Nanobody mutations against Blastopirellula HypA

A histidine on a loop, flanked by a helix and an exposed strand, was the most distinctive residue of this site on the hydrogenase maturation factor HypA from Blastopirellula. The binder was a 116-residue nanobody. All structures and binding outcomes described here came from computation, and none was measured.

Target sequence: MHERSLAQALLNQIAEIANAHPASKVVVIRISIGLFSGVEPELFRMALETMVPDSPYHDAKIEMGVVEIEAHCPQCDHRFPVKAFSFTCPRCGGQDTSVVQGEDLVLESLVLEEEASCPTTT

Starting nanobody: QVQLQESGGGLVQPGGSLRLSCAASGDVSSIRAIGWYRQSPGKQRELVATIYATGVTAHVYSVKGRFTISRENAKNAWYLQMNSLKPEDTGVYYCHALTRYKEHSWGQGTQVTVSS

Residues are numbered sequentially along each chain, without an antibody numbering scheme. In the starting model, the target's histidine, His21, lay against nanobody Leu47 and formed a hydrogen bond with Tyr52. Tyr52 and Val56, both in the nanobody's CDR2, covered Ile17 of the target helix, and Val56 also reached target Leu107.

Along the target strand, nanobody Thr57 made backbone hydrogen bonds with Glu108 and Leu110, His59 with Leu110 and Leu112, and Tyr61 with Leu112. The nanobody's Ala58 rested on target Leu112, while its framework residues Tyr61 and Lys64 met Val111. Nanobody Glu46 sat near the like charge of target Glu114.

Every mutation was made in the nanobody. Each variant was built on, and compared with, the best design up to that point, called the parent sequence.

1. Lys102Gly ranked higher than the starting nanobody and became the parent sequence. This CDR3 position had no lasting contact with the target as either lysine or glycine. Removing a long, charged side chain can change how a loop settles, but the contacts did not explain the gain.

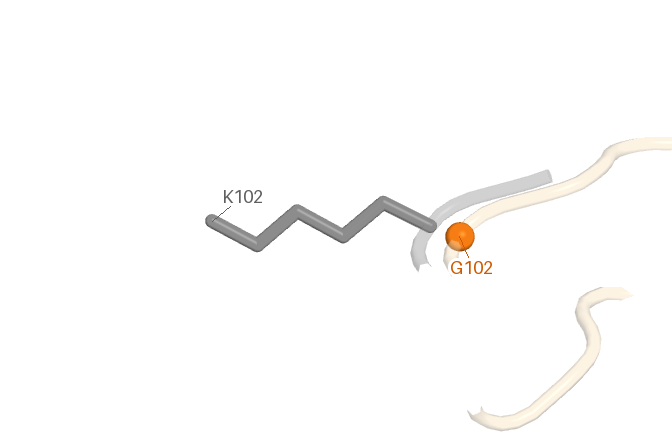
Lys102Gly is shown with the old side chain in gray and the new residue in orange, while target residues, blue in these close-ups, are too distant to appear. These views use one predicted model apiece and draw its polar contacts as dashes; a bond that most other predictions lack is treated as absent in the text.

2. Ala58Asp with His104Tyr ranked far lower, and the parent sequence was kept. Ala58 in CDR2 had touched target Leu112, whereas His104 in CDR3 had made no steady contact. The variant could not be placed reliably on the target. A carboxylate is costly to bury against leucine, which made Asp58 the likelier cause, although the two mutations were not separated.

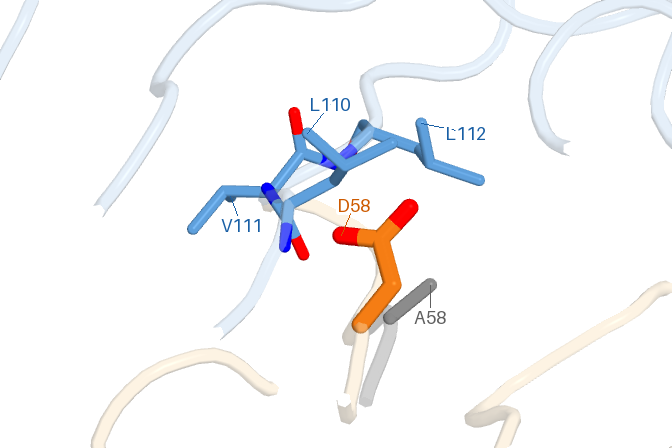
Ala58Asp, laid onto the earlier design's pose, is shown with target Leu110, Val111 and Leu112.

3. Ala58Pro on its own also ranked far lower and was discarded. The alanine's contact with target Leu112 gave way to an uncertain binding arrangement. Proline is nonpolar, but its ring restricts the backbone and removes the amide hydrogen. It may have distorted the stretch between nanobody Thr57 and His59, both of which bonded to the target strand.

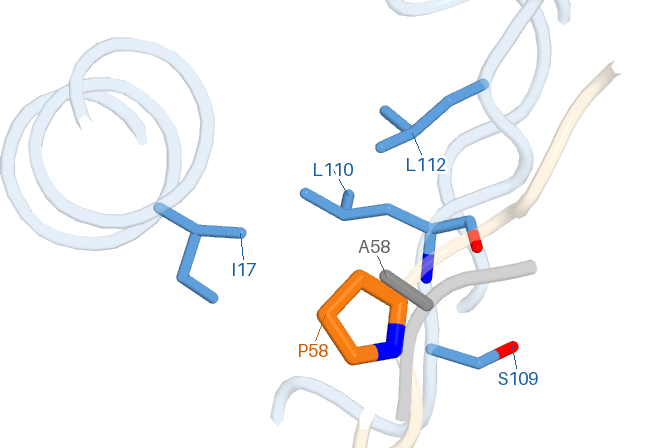
Ala58Pro is overlaid on the earlier design's pose beside target Ile17, Ser109, Leu110 and Leu112.

4. Thr57Met left the ranking about unchanged, so threonine stayed. Methionine preserved this CDR2 position's hydrogen bonds to target Glu108 and Leu110, though the neighboring Ala58 lost its contact with Leu112. Because those bonds ran from backbone to backbone, a different side chain could plausibly be accommodated without adding anything.

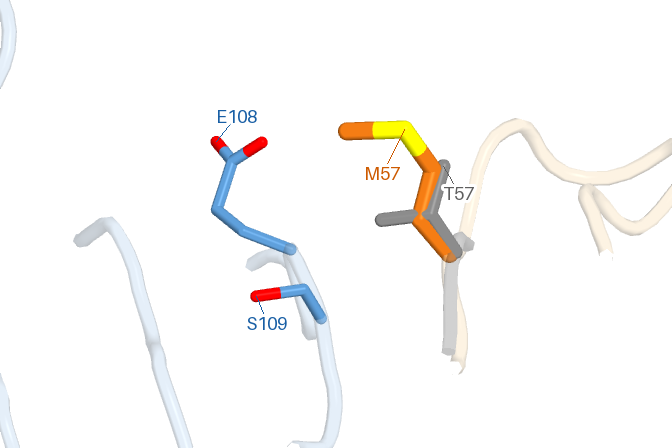
Thr57Met is shown next to target Glu108 and Ser109.

5. The pair Tyr52Leu and Val56Asn ranked far below the parent sequence and was dropped. Both original residues had covered target Ile17, with Tyr52 also bonding to His21 and Val56 touching Leu107. No dependable model of the complex emerged. Leucine lacked the ring and hydroxyl of tyrosine, and asparagine brought a polar amide to a hydrophobic patch, so either could have contributed.

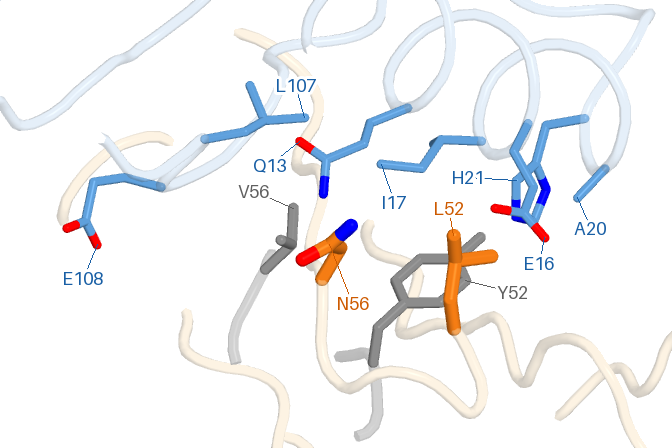
Tyr52Leu and Val56Asn are shown among target residues including Ile17, His21 and Leu107.

6. With Ala58Ser, the nanobody ranked far lower, and alanine was retained. Serine adds only a hydroxyl to the methyl group that had met target Leu112, yet the binding geometry became uncertain. Since so little bulk was added, the result suggested that this spot tolerated polarity poorly. A buried hydroxyl gives up its bonds to water, and a leucine side chain cannot replace them.

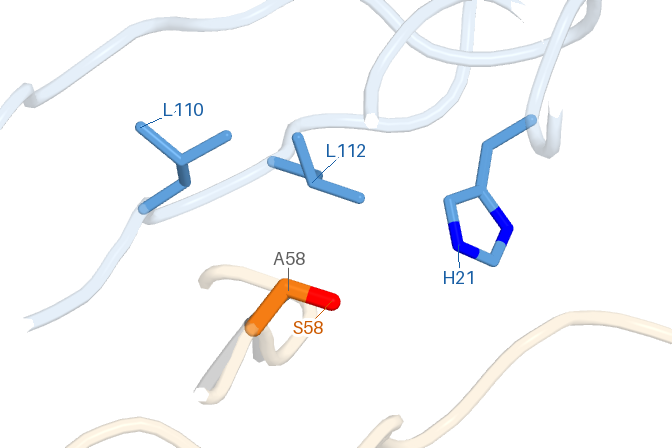
Ala58Ser is shown with target His21, Leu110 and Leu112.

7. Arg32Gln ranked about level with the parent sequence and was not adopted. Neither arginine nor glutamine at this CDR1 position engaged the target consistently. The positive charge there appeared to matter little to predicted binding.

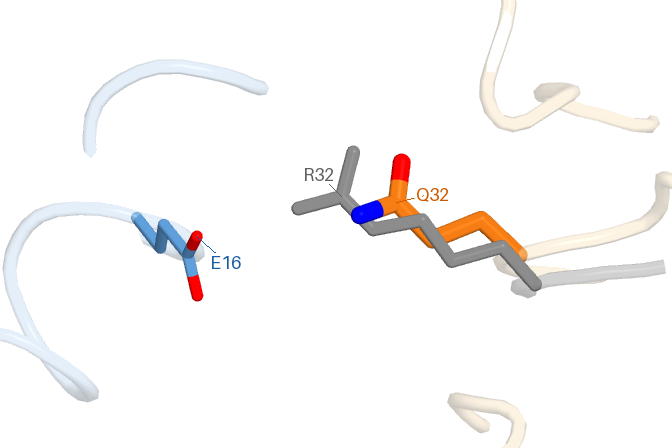
Arg32Gln is shown near target Glu16.

8. Combining Thr50His and Thr57Arg gave a far lower ranking, and neither was kept. Thr50 in CDR2 had only grazed target His21, while Thr57 had paired with the backbone of Glu108 and Leu110. The variant had no well-defined placement. A histidine ring might have crowded His21, or arginine might have disturbed the strand pairing despite the acidic Glu108 nearby, but their effects could not be told apart.

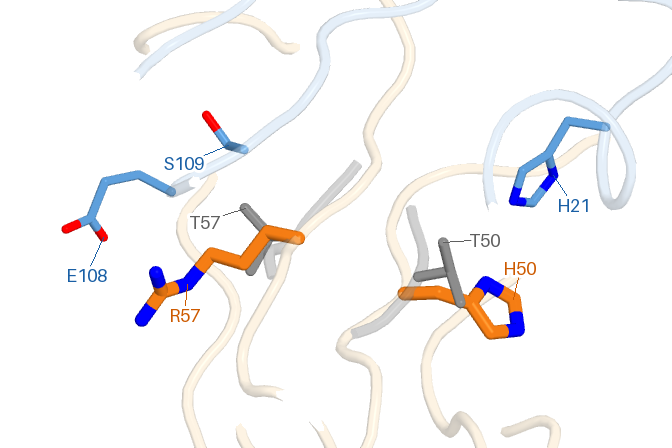
Thr50His and Thr57Arg are shown with target His21, Glu108 and Ser109.

9. Thr57Tyr together with Ala58Tyr ranked far lower, leaving the parent sequence in place. The original residues had supplied backbone bonds to target Glu108 and Leu110 and a close contact with Leu112. With adjacent aromatic rings in that segment, the complex could not be modelled with confidence. A tyrosine in the space of an alanine may have held the strands apart, though this variant did not isolate it.

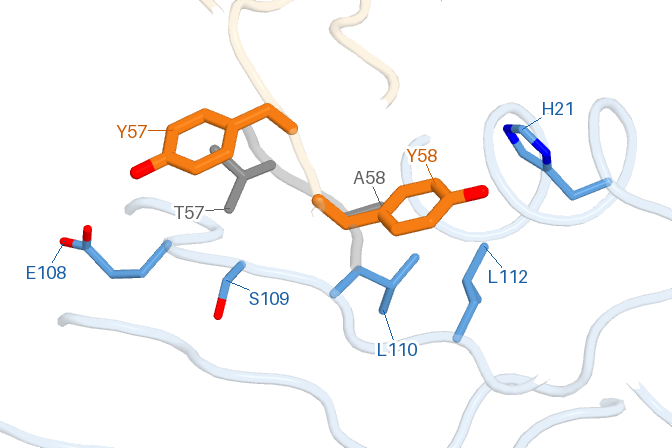
Thr57Tyr and Ala58Tyr are shown with target His21, Glu108, Ser109, Leu110 and Leu112.

10. The variant carrying Arg32Thr and Thr50Leu ranked far lower and was set aside. Arg32 had made no steady target contact and Thr50 had just brushed His21, yet the mutations left the nanobody's placement unresolved. The earlier tolerance of glutamine at position 32 pointed tentatively to Leu50, which might have fitted poorly beside the target histidine. The slight original contact offered little explanation.

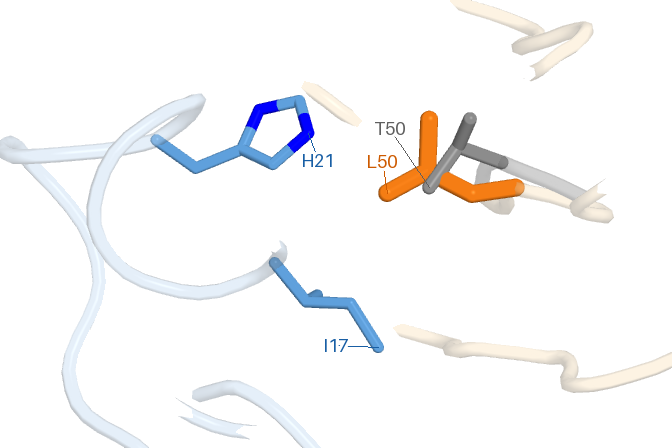
Thr50Leu is shown beside target Ile17 and His21.

11. Ile34Val with Ala58Val ranked far higher, and both mutations entered the parent sequence. Position 34 in CDR1 had no steady target contact before or after, while Val58 lay against target Leu112 as alanine had. Valine offers more nonpolar surface and favors an extended backbone, so it may have filled the space better and steadied the strand pairing. An indirect contribution from Val34 remained possible, because neither mutation was tested alone.

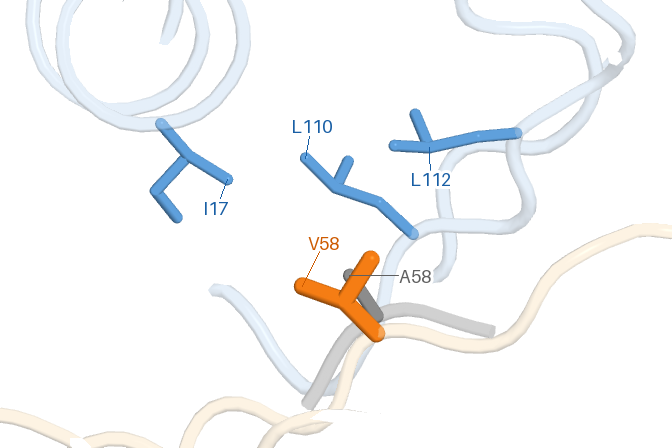
Ala58Val is shown with target Ile17, Leu110 and Leu112.

12. Thr50Lys and Thr57His together ranked far below the new parent sequence and were not carried forward. The threonines had provided a glancing contact with target His21 and backbone bonds to Glu108 and Leu110. The variant yielded no trustworthy arrangement. Lysine may have placed a charge where it was hard to solvate, but as in variant 8, changing both positions obscured the cause.

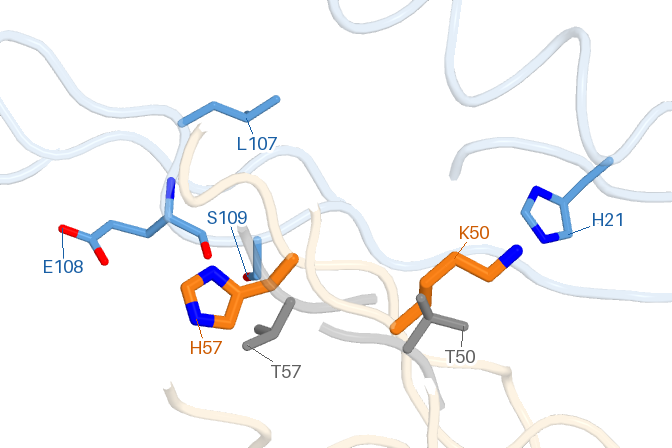
Thr50Lys and Thr57His are shown with target His21, Leu107, Glu108 and Ser109.

13. Tyr52Phe with Gly55Asp ranked lower, so the parent sequence stood. Phenylalanine still covered target Ile17, and Asp55 in CDR2 skimmed Glu108 much as glycine had. Tyr52 no longer showed its hydrogen bond to His21 in this parent sequence, so loss of that bond was not an evident cause. Repulsion between Asp55 and target Glu108 was plausible, although the missing hydroxyl could not be excluded.

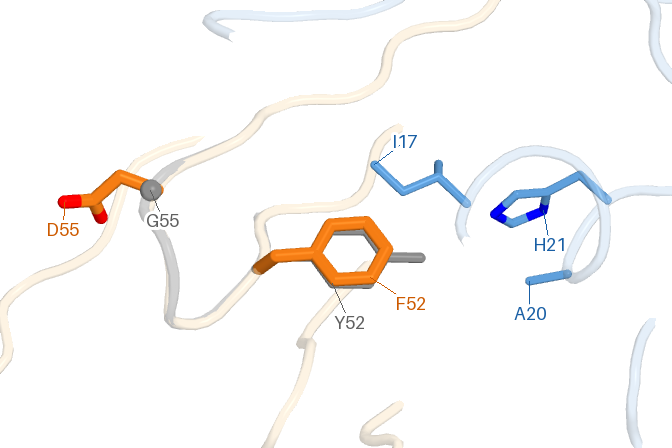
Tyr52Phe and Gly55Asp are shown with target Ile17, Ala20 and His21.

14. The single mutation Val58Asp ranked far lower, and valine remained. Replacing the nonpolar contact with target Leu112 by a charged group left the binding mode in doubt. Here aspartate acted alone, which supported the reading of variant 2. As with serine, polarity seemed ill suited to this position.

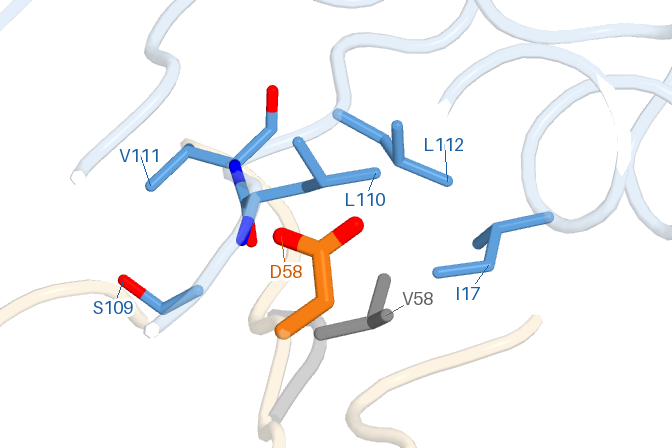
Val58Asp, laid onto the earlier design's pose, is shown with target residues including Ile17, Leu110 and Leu112.

15. Val56Glu likewise ranked far lower and was rejected. Valine had bridged target Ile17 and Leu107, and with glutamate no convincing complex was predicted. The mutation probably removed useful hydrophobic contact while bringing a negative charge near target Glu108. It also made Asn56 a more credible contributor to the loss in variant 5.

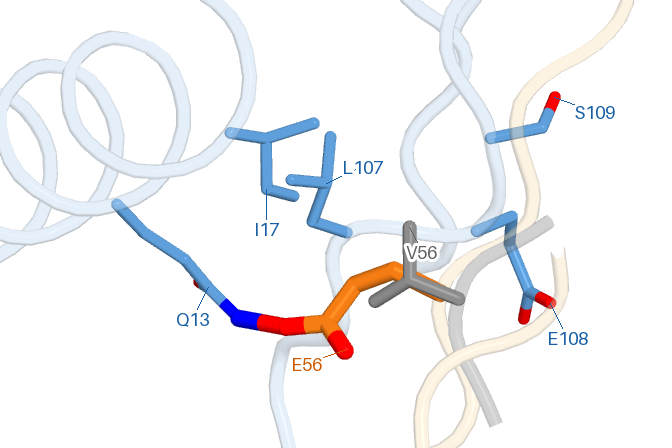
Val56Glu is shown with target Gln13, Ile17, Leu107, Glu108 and Ser109.

16. Pairing Tyr52Ile with Val58Tyr produced a far lower ranking, and the parent sequence was unchanged. Tyr52 had rested on target Ile17 and Val58 on Leu112, but the variant could not be positioned with any certainty. Both replacements could still offer hydrophobic surface, so shape was the likelier problem. Tyr58 had also appeared in variant 9 and may have been too large, though again it was not alone.

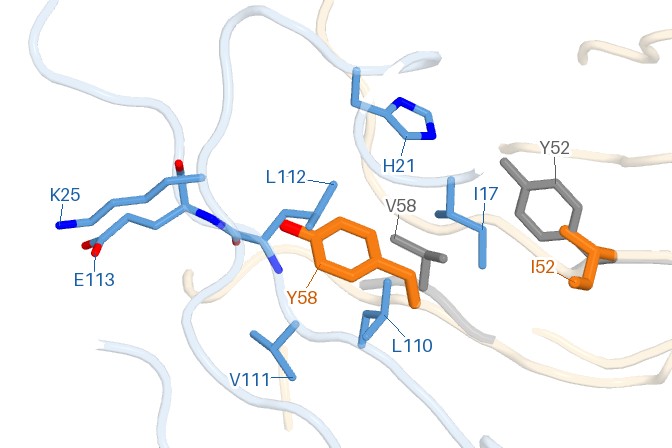
Tyr52Ile and Val58Tyr are overlaid on the earlier design's pose with target residues including Ile17, His21, Leu110 and Leu112.

17. Tyr52Arg plus Gly55Ser ranked far lower and was not retained. In this case the contacts persisted, with Arg52 lying on target Ile17 and Ser55 marginally touching Glu108. A flexible, charged arginine may have covered the isoleucine less well than an aromatic ring. The contacts alone did not account for the size of the drop or assign it to one mutation.

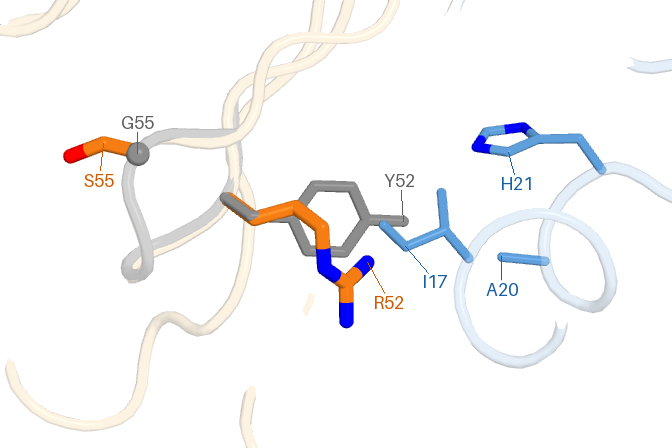
Tyr52Arg and Gly55Ser are shown with target Ile17, Ala20 and His21.

18. For Gly55Arg the ranking hardly moved, and glycine was kept. Arginine had only the same faint contact with target Glu108, and the opposite charges brought no evident benefit. Position 55 could therefore accept a large side chain, which shifted suspicion in variant 17 toward Arg52 without proving it responsible.

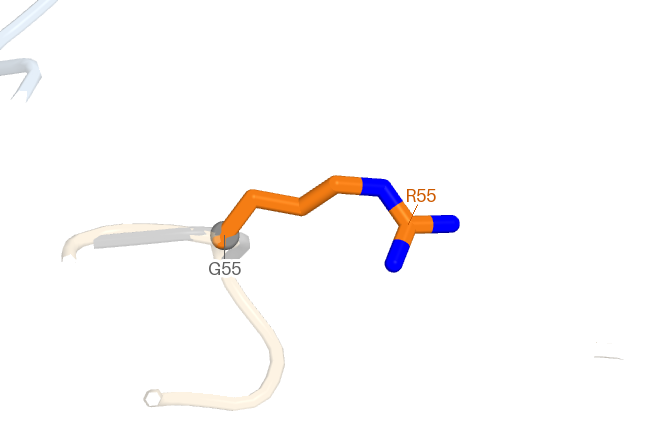
Gly55Arg is shown with no target residue close enough to be drawn.

19. Thr50Gln with Tyr52Ile ranked about the same as the parent sequence, which was retained. Gln50 turned a slight contact with target His21 into a hydrogen bond, and Ile52 maintained the contact with Ile17. Both mutations may have been neutral, or the new bond may have offset a smaller hydrophobic surface. Position 50 could evidently hold a longer side chain, and the tolerance of Ile52 here pointed further toward Tyr58 as the difficulty in variant 16.

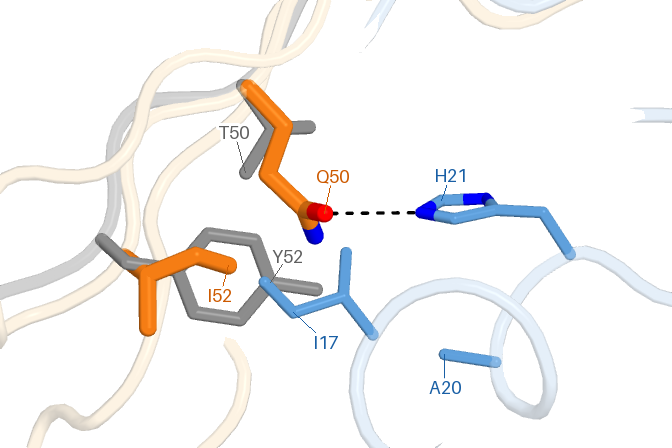
Thr50Gln and Tyr52Ile are shown with target Ile17, Ala20 and His21.

The best design overall was variant 11, which carried Ile34Val, Ala58Val and Lys102Gly. It ranked far higher than the starting nanobody, and its interface was predicted with moderate confidence.

Final nanobody: QVQLQESGGGLVQPGGSLRLSCAASGDVSSIRAVGWYRQSPGKQRELVATIYATGVTVHVYSVKGRFTISRENAKNAWYLQMNSLKPEDTGVYYCHALTRYGEHSWGQGTQVTVSS

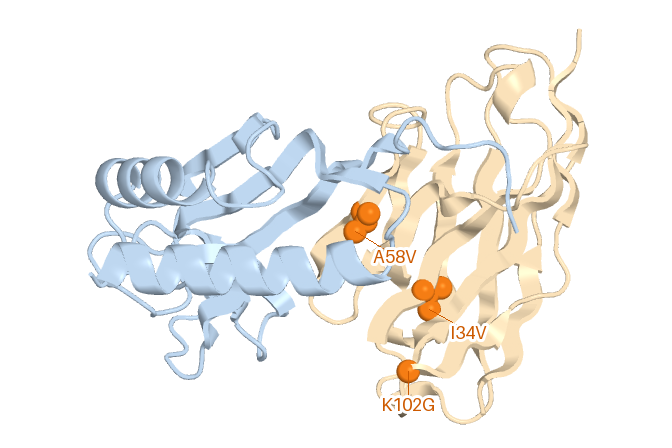
The final complex is shown with the target in pale blue, the nanobody in pale orange and the side chains that differ from the start as orange spheres.

The final model preserved the backbone pairing of nanobody Thr57, His59 and Tyr61 with target Glu108, Leu110 and Leu112. Tyr61 additionally touched target Glu113, and the starting hydrogen bond from Tyr52 to His21 was absent. The framework contacts of Leu47 with His21 and of Tyr61 and Lys64 with Val111 persisted, as did the proximity of Glu46 to target Glu114, but none of these positions was mutated.

For this target, the predictions favored a binder that paired with the exposed strand and covered the neighboring hydrophobic residues. Nanobody position 58, against target Leu112, called for a compact nonpolar side chain, with valine in the best design. Position 56 suited valine over target Ile17 and Leu107. Position 52 suited a hydrophobic residue over Ile17, either tyrosine or, alongside Gln50, isoleucine. Position 57 worked through its backbone and accepted threonine or methionine. Away from the interface, the predictions favored Gly102 for reasons that remained unclear.

The predictions argued most directly against aspartate, serine or proline at position 58 and glutamate at position 56. Evidence from paired mutations also counted, less firmly, against tyrosine at 58, arginine at 52, aspartate at 55, and histidine, leucine or lysine at 50.